# A helical minibinder against a Mycoplasmatota cupin

The starting design is a 68-residue minibinder that rests two helices against a cupin from Mycoplasmatota. Structures and binding changes alike come from a predictive model, not from measurement.

The target sequence, possibly one domain of the protein: MKLYDTYDLLGIGYQKIFNFQSWRIAKLNYIKELDIQNLNFIECHHETDEIFVLIQGKCDMFILKEDSPKTFEHFSLETQKIYRIPKGVYHAHALSKDAQILIIEEDDTCDGNSHRVYLNEQEIKNLQLSTCGGN

The starting binder: GLSLAEQRKAVEARIARLLQQIAEIKAEPDDSPARKQRLAEKDEELVSARLQLQRIRIAMEEERKANQ

Predicted complex (target, then binder):
Amino acid sequence: MKLYDTYDLLGIGYQKIFNFQSWRIAKLNYIKELDIQNLNFIECHHETDEIFVLIQGKCDMFILKEDSPKTFEHFSLETQKIYRIPKGVYHAHALSKDAQILIIEEDDTCDGNSHRVYLNEQEIKNLQLSTCGGN
Amino acid sequence: GLSLAEQRKAVEARIARLLQQIAEIKAEPDDSPARKQRLAEKDEELVSARLQLQRIRIAMEEERKANQ
Repeated sequence: MKLYDTYDLLGIGYQKIFNFQSWRIAKLNYIKELDIQNLNFIECHHETDEIFVLIQGKCDMFILKEDSPKTFEHFSLETQKIYRIPKGVYHAHALSKDAQILIIEEDDTCDGNSHRVYLNEQEIKNLQLSTCGGN
Repeated sequence: GLSLAEQRKAVEARIARLLQQIAEIKAEPDDSPARKQRLAEKDEELVSARLQLQRIRIAMEEERKANQ
């Protein structure tokens, strides 16, 4: 019987590490679809808050503020902080190539209890421009 | 007008109805243009309702902080 387990944080995209009871820990690493140049959707989860912890690299978070037209609140994650995105809040994230992030959420989170919204060209431009700090 | 707690309850009920309606539309066997249009309309309503709930939650937190 092992007395403890260890897990590597390197990976590609979103990968579950393990769960206990209802919650899971996952790792999030760079994948081409999460490059700021390729980001084209926002998503919310119906039944879970989502916890983000930046370990290294850079992660830009985008929170939907308004619709028609869509506008975004942008912030860059800092290390040594915990960020909670409440259930039902539409968000997206863009990663640097060396980003390593821990994610904590309900283990049954899946496409079936989430809502993904694809952005049009203007909405993608608005999202990308929000990284410039407004004015 | 309605209190923030009453507004939250009303919006939460609207979201629950929208999720149920979306599930029913997705369960239909025929993927006609009419079905696609109804689903798109419900998706838009869902985003709007969730943003409304987000605004209510922010207002409730501001009220709570102001009362501390």

Helix 2 makes most of the contacts. Its Asp43 and Leu46 meet target His115, while Val47, Arg50 and Leu51 lie across a patch that includes target His46, Leu64, Asp67 and Tyr90. Further along, binder Gln54 and Arg57 hydrogen-bond to the target backbone at Leu64 and Lys87, respectively. From helix 1, Leu19 reaches target His46.

Substitutions are always in the binder, and each variant is compared with the baseline, the leading design at that point.

## The far end of helix 2

What does Leu51Ser do? It is predicted to impair binding severely. Leu51 rests against target Leu64, Glu66 and Asp67, whereas the serine variant cannot be placed reliably on the target. Serine is small and polar, so it probably leaves uncovered the surface that leucine buries.

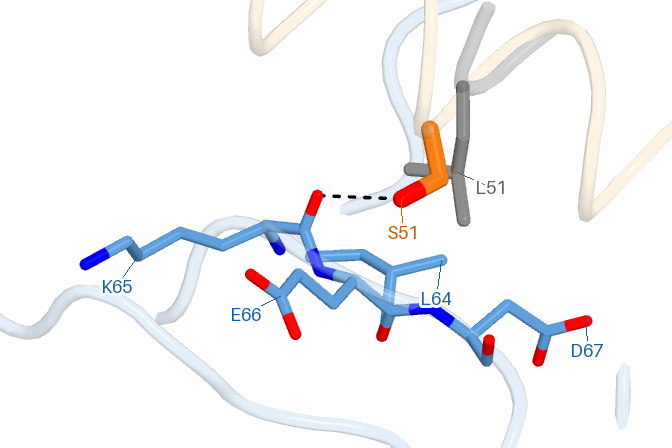
Leu51Ser near target Leu64, Lys65, Glu66 and Asp67, with the old side chain gray, the new one orange and target residues blue. Throughout, dashed lines are the polar contacts of just the one model drawn; only those that persist from model to model count as bonds in the text.

How does Leu51Val fare, keeping the position hydrophobic? It is predicted to bind worse, though the drop is smaller than with serine. Its placement is again uncertain. Valine is shorter than leucine and less at home in a helix, so it may fall short of target Leu64.

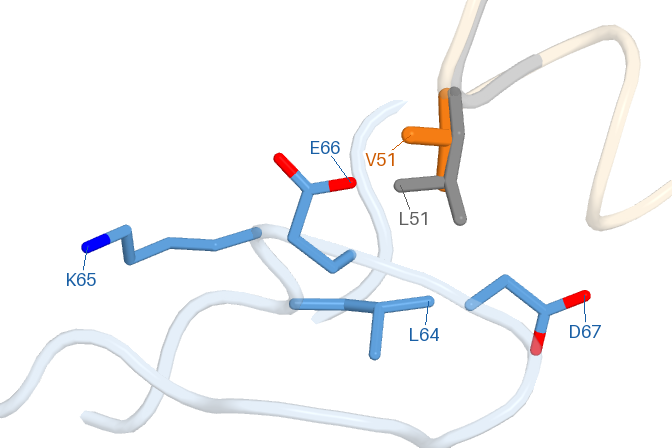
Leu51Val beside target Leu64, Lys65, Glu66 and Asp67.

What about Arg57Trp, further along the helix? Predicted binding is essentially unchanged. Arginine's hydrogen bond to the backbone of target Lys87 gives way to a glancing contact between tryptophan and target Pro86. That bond appears to be dispensable, and the baseline keeps its arginine.

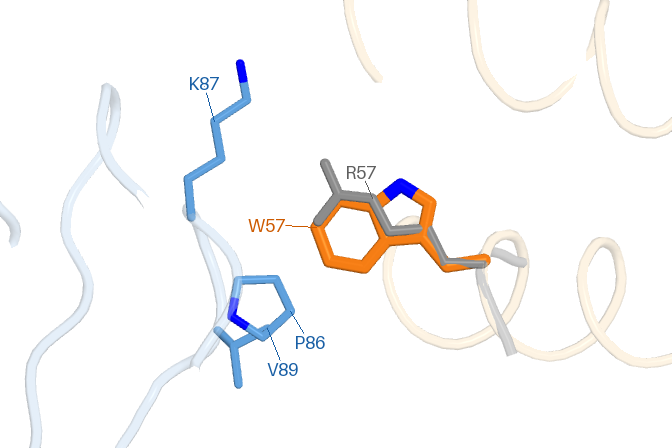
Arg57Trp with target Pro86, Lys87 and Val89.

What happens when Leu51Lys introduces a positive charge? The calculation strongly disfavors it. Target Glu66 and Asp67 might look like partners for lysine, but the model finds no dependable arrangement for the complex. Taken together, the substitutions here suggest that leucine's nonpolar shape matters more than the nearby charges.

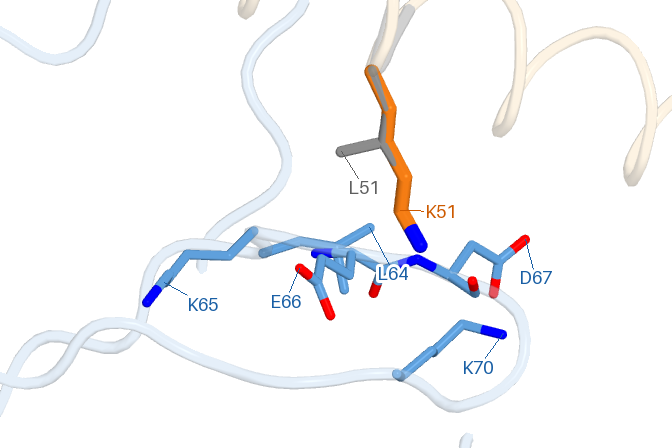
Leu51Lys, laid onto the baseline's pose, near target Leu64, Glu66, Asp67 and Lys70.

## Helix 1 and the neighboring face of helix 2

Does Leu19Phe on helix 1 make a difference? It is predicted to stabilize the complex greatly, and it becomes the baseline. Where leucine touched target His46, phenylalanine lies along target Gly112, Asn113 and Ser114. These small or polar residues plausibly leave backbone accessible for a broad side chain to cover.

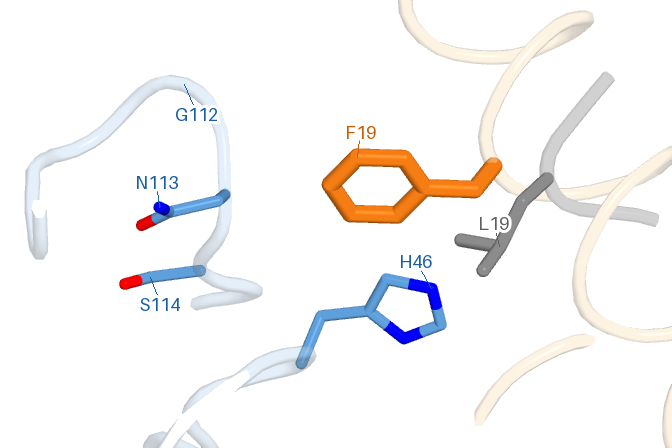
Leu19Phe among target His46, Gly112, Asn113 and Ser114.

How does the model respond to Val47Ala/Arg50Leu/Gln54His? Predicted binding is far worse, with no trustworthy placement. In the baseline, Val47 sits against target Asp67 and Tyr90, Arg50 hydrogen-bonds to target His46, and Gln54 only skims the surface. Alanine offers less bulk and leucine's side chain cannot hydrogen-bond, but this variant cannot separate their effects from that of the histidine.

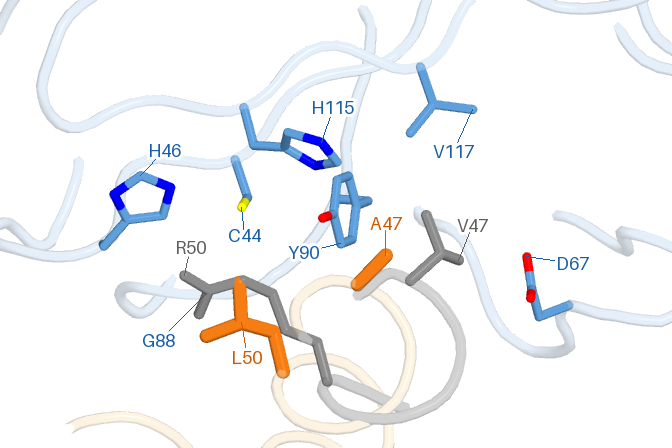
Val47Ala and Arg50Leu with target Cys44, His46, Asp67, Gly88 and Tyr90.

And Ile15Leu/Phe19Gln/Val47His, which spans both helices? This set is predicted to destabilize the complex sharply, and its position on the target is unresolved. Ile15 only grazed target His46, but Phe19 covered the target's Gly112–Ser114 stretch and Val47 met its Tyr90. Making those two positions more polar is a plausible cause, although no single substitution can be blamed.

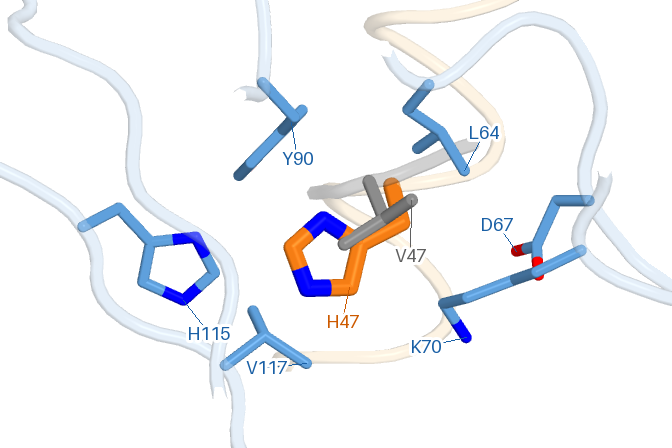
Val47His, laid onto the baseline's pose, near target Leu64, Asp67, Tyr90 and His115.

What comes of Lys9Arg/Phe19Met/Leu46Met? The calculation favors it, and all three substitutions are carried forward. Position 9 makes no consistent contact with the target before or after. Met19 trades the target's Gly112–Ser114 stretch for His46, and binder Met46 touches that same histidine while keeping leucine's contact with target His115. Binder Arg50, meanwhile, loses touch with target Cys44. Flexible methionines may fit well around the histidine ring, but the gain belongs to the set as a whole.

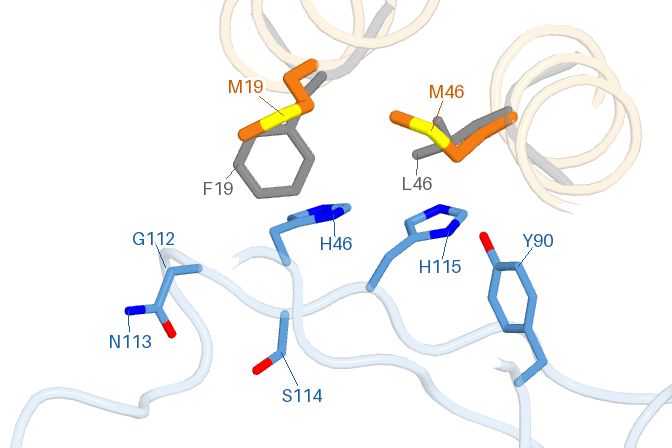
Phe19Met and Leu46Met with target His46, Gly112, Asn113, Ser114 and His115.

What does Val47Ala do by itself? It is predicted to impair binding drastically. Valine meets target Asp67 and Tyr90, and with its two methyl groups gone the model cannot settle on how the binder sits. A gap beside the tyrosine ring is a likely reason. This substitution could also have been enough to account for the earlier drop with Val47Ala/Arg50Leu/Gln54His.

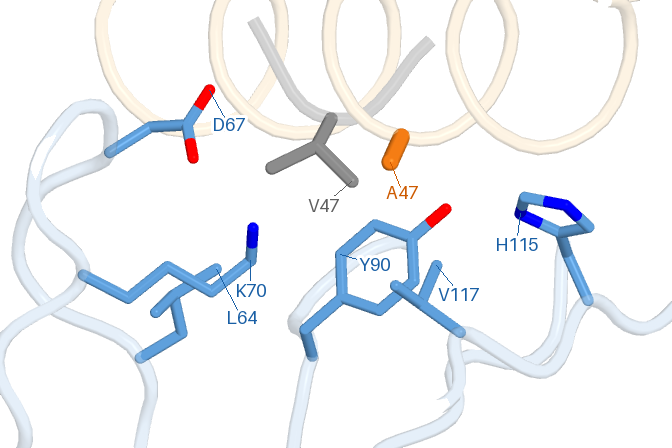
Val47Ala near target Leu64, Asp67, Tyr90 and His115.

## Helix 2 against target His115 and Tyr90

Does it matter if Asp43Glu lengthens the acid by one carbon? Yes, the variant is predicted to bind worse. Glutamate still touches target His115 but loses aspartate's hydrogen bond to it. Elsewhere, binder Leu51 gains contact with target Lys65, and binder Gln54 bonds to the backbone of target Leu64, without making up the difference. Since the charge is the same, the reach of the carboxylate probably matters.

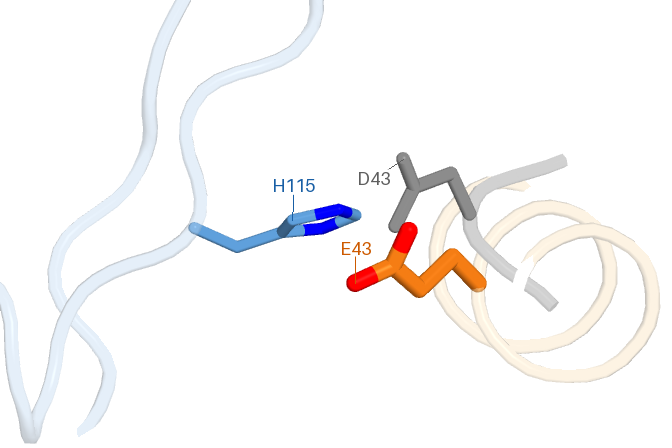
Asp43Glu beside target His115.

How does Asp43Gln/Met46Phe/Arg50Ser turn out? The calculation disfavors it heavily. Gln43 loses the bond to target His115 and merely brushes target Tyr90 and Arg116. Ser50 stays against Tyr90 but gives up arginine's bond to target His46 and its contact with Gly88. Binder Phe46 spreads further than methionine, adding target Cys44 and Tyr90. The lost hydrogen bonds may outweigh that extra surface, though the three effects cannot be told apart.

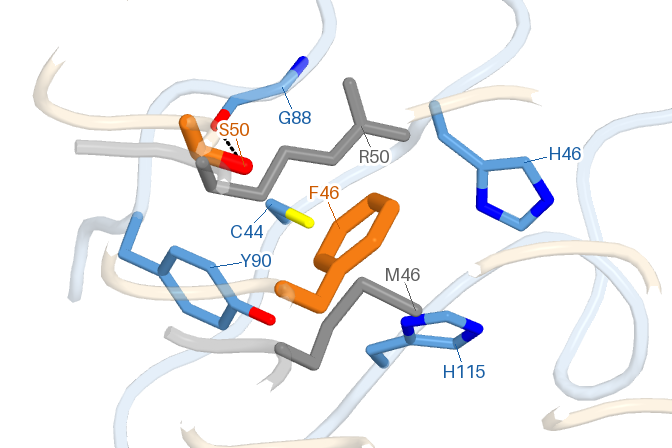
Met46Phe and Arg50Ser among target Cys44, His46, Gly88, Tyr90 and His115.

What follows from Arg50Asn alone? It is predicted to improve binding, and it joins the baseline. Asparagine keeps arginine's hydrogen bond to target His46 and its contacts with Gly88 and Tyr90, and adds a hydrogen bond to Tyr90. A short amide can both donate and accept, which seems to suit a site between histidine and tyrosine. The neighbors shift as well. Binder Ile15 settles against target His46, and binder Gln54 meets target Val89 and bonds to the backbone of Lys87.

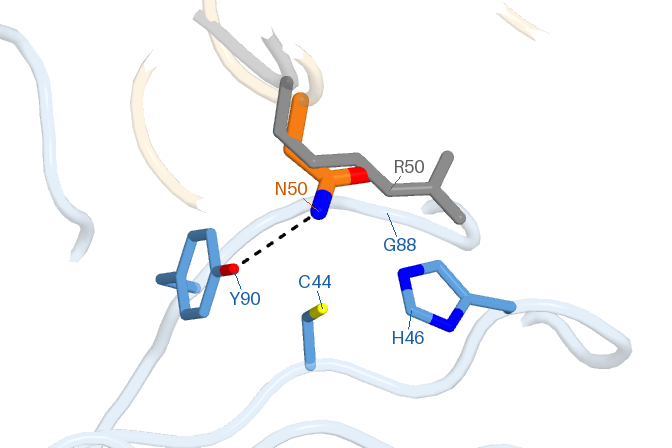
Arg50Asn with target Cys44, His46, Gly88 and Tyr90.

What if Asn50Phe puts an aromatic ring there? This is predicted to destabilize the complex. Phenylalanine touches target Cys44, His46, Gly88 and Tyr90, but cannot make asparagine's hydrogen bonds. Binder Ile15 and Met46 also lose contact with target His46. The ring may be crowding its neighbors while leaving polar groups without partners.

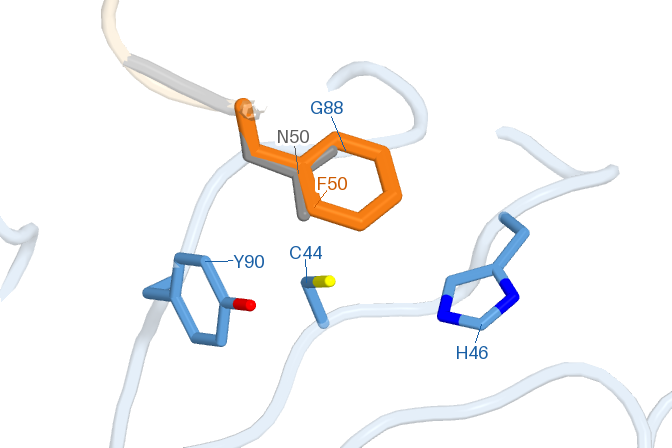
Asn50Phe with target Cys44, His46, Gly88 and Tyr90.

## Around the target histidines

Where does Ile15Phe/Leu51Met/Arg57Lys lead? It is predicted to bind much worse. Phe15 touches target His46 as isoleucine did, but binder Met46 loses that contact and Asn50 loses its bond to the histidine. Met51 keeps target Leu64 and Glu66 while letting go of Asp67. Lys57 only skims target Lys87, without arginine's backbone bond. Position 57 tolerated tryptophan earlier, so suspicion falls more on the other two changes, though neither is isolated.

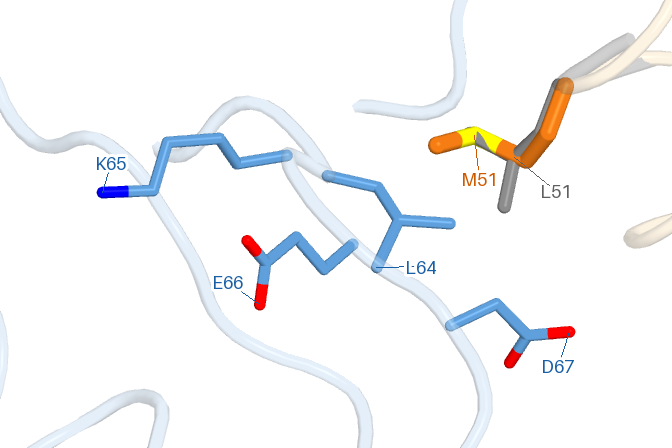
Leu51Met beside target Leu64, Lys65, Glu66 and Asp67.

What is the effect of Asp43Gly, which removes the side chain altogether? The calculation disfavors it. Glycine retains only a faint contact with target His115, and the hydrogen bond is gone. Binder Asn50 also loses its bonds to target His46 and Tyr90, and binder Ile15 slips off His46. Aspartate may help hold this whole face in position, and glycine may also loosen the helix.

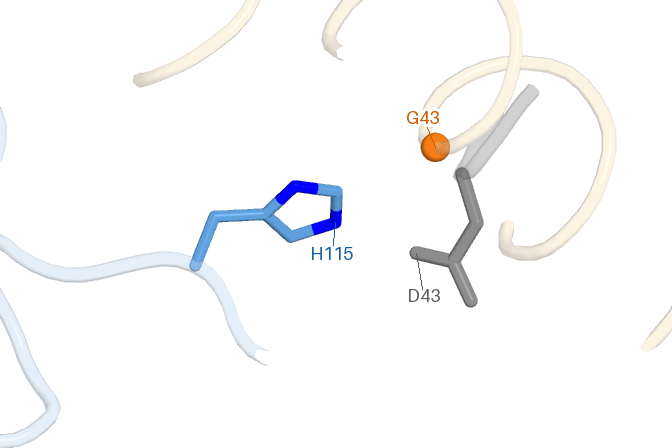
Asp43Gly beside target His115.

How does Ile15Tyr fare? It is predicted to impair binding markedly. Tyrosine keeps isoleucine's contact with target His46 and adds a hydrogen bond to it, while binder Asn50 loses its own bond to that residue. This exchange does not readily explain so large a drop. The ring may simply be too bulky here, which would also fit the variant containing Ile15Phe.

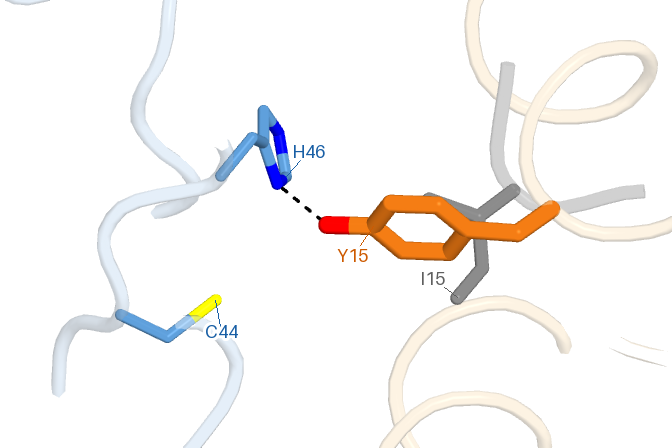
Ile15Tyr near target Cys44 and His46.

And the same side chain one turn along, in Met19Tyr? The calculation shows no real preference, so methionine stays. In the current baseline, Met19 touches target His46, Asn113 and Ser114, and tyrosine extends this to His115. However, binder Ile15, Met46 and Asn50 give up their contacts or bond with target His46. The gains and losses may cancel, and position 19 appears to have room for a ring.

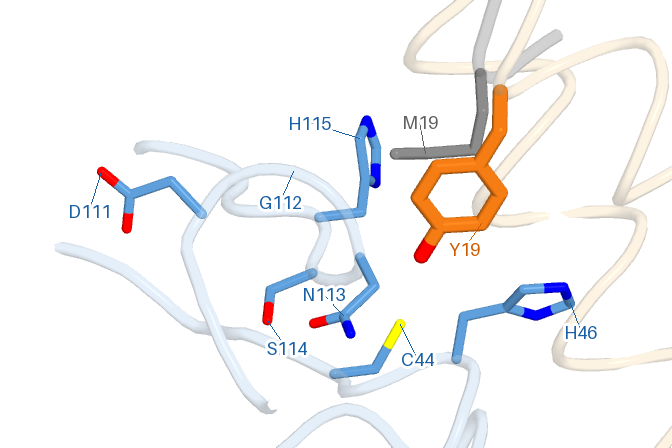
Met19Tyr among target His46, Gly112, Asn113, Ser114 and His115.

What does Asp43Glu do now that Asn50 is in place? Once more it is predicted to bind worse. Glutamate again touches target His115 without hydrogen-bonding to it. The same result in two backgrounds supports the idea that aspartate's shorter reach suits this histidine.

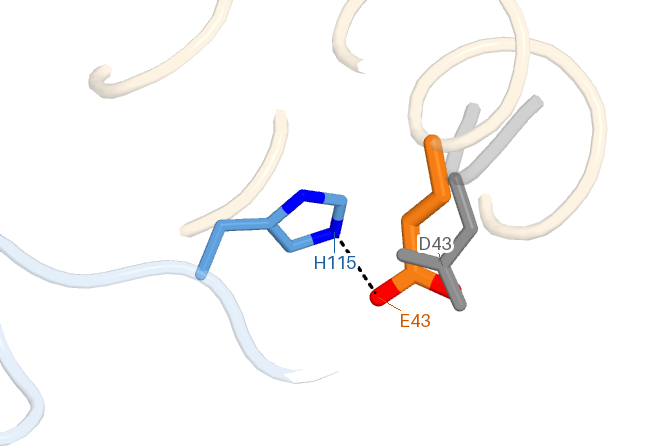
Asp43Glu next to target His115.

## The assembled interface

The best design overall carries Lys9Arg/Leu19Met/Leu46Met/Arg50Asn relative to the start. It is predicted to bind far better than the starting design, and its interface is modelled with confidence.

Its sequence: GLSLAEQRRAVEARIARLMQQIAEIKAEPDDSPARKQRLAEKDEEMVSANLQLQRIRIAMEEERKANQ

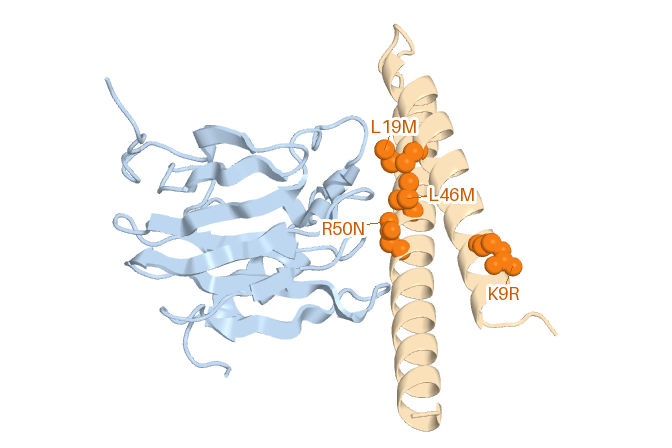
The whole final complex, with the target pale blue, the binder pale orange and side chains that differ from the start as orange spheres.

The predictions favor a binder with well-fitted aliphatic side chains on helix 2, namely valine at position 47 against target Asp67 and Tyr90, and leucine at 51 against target Leu64, Glu66 and Asp67. Alongside them, they favor short polar side chains, with aspartate at 43 bonding to target His115 and asparagine at 50 bonding to target His46 and Tyr90.

On helix 1, the predictions favor a large, mostly nonpolar side chain at 19, near target Asn113 and Ser114, where phenylalanine, methionine and tyrosine each serve in their own backgrounds. Isoleucine at 15 and methionine at 46 complete the binder's cover of target His46, although that methionine is supported only as part of a set. Position 57 looks more forgiving.

The changes to avoid, by the same calculations, are shrinking Val47, making Leu51 smaller or charged, lengthening or removing the side chain of Asp43, and putting an aromatic ring at position 15 or 50.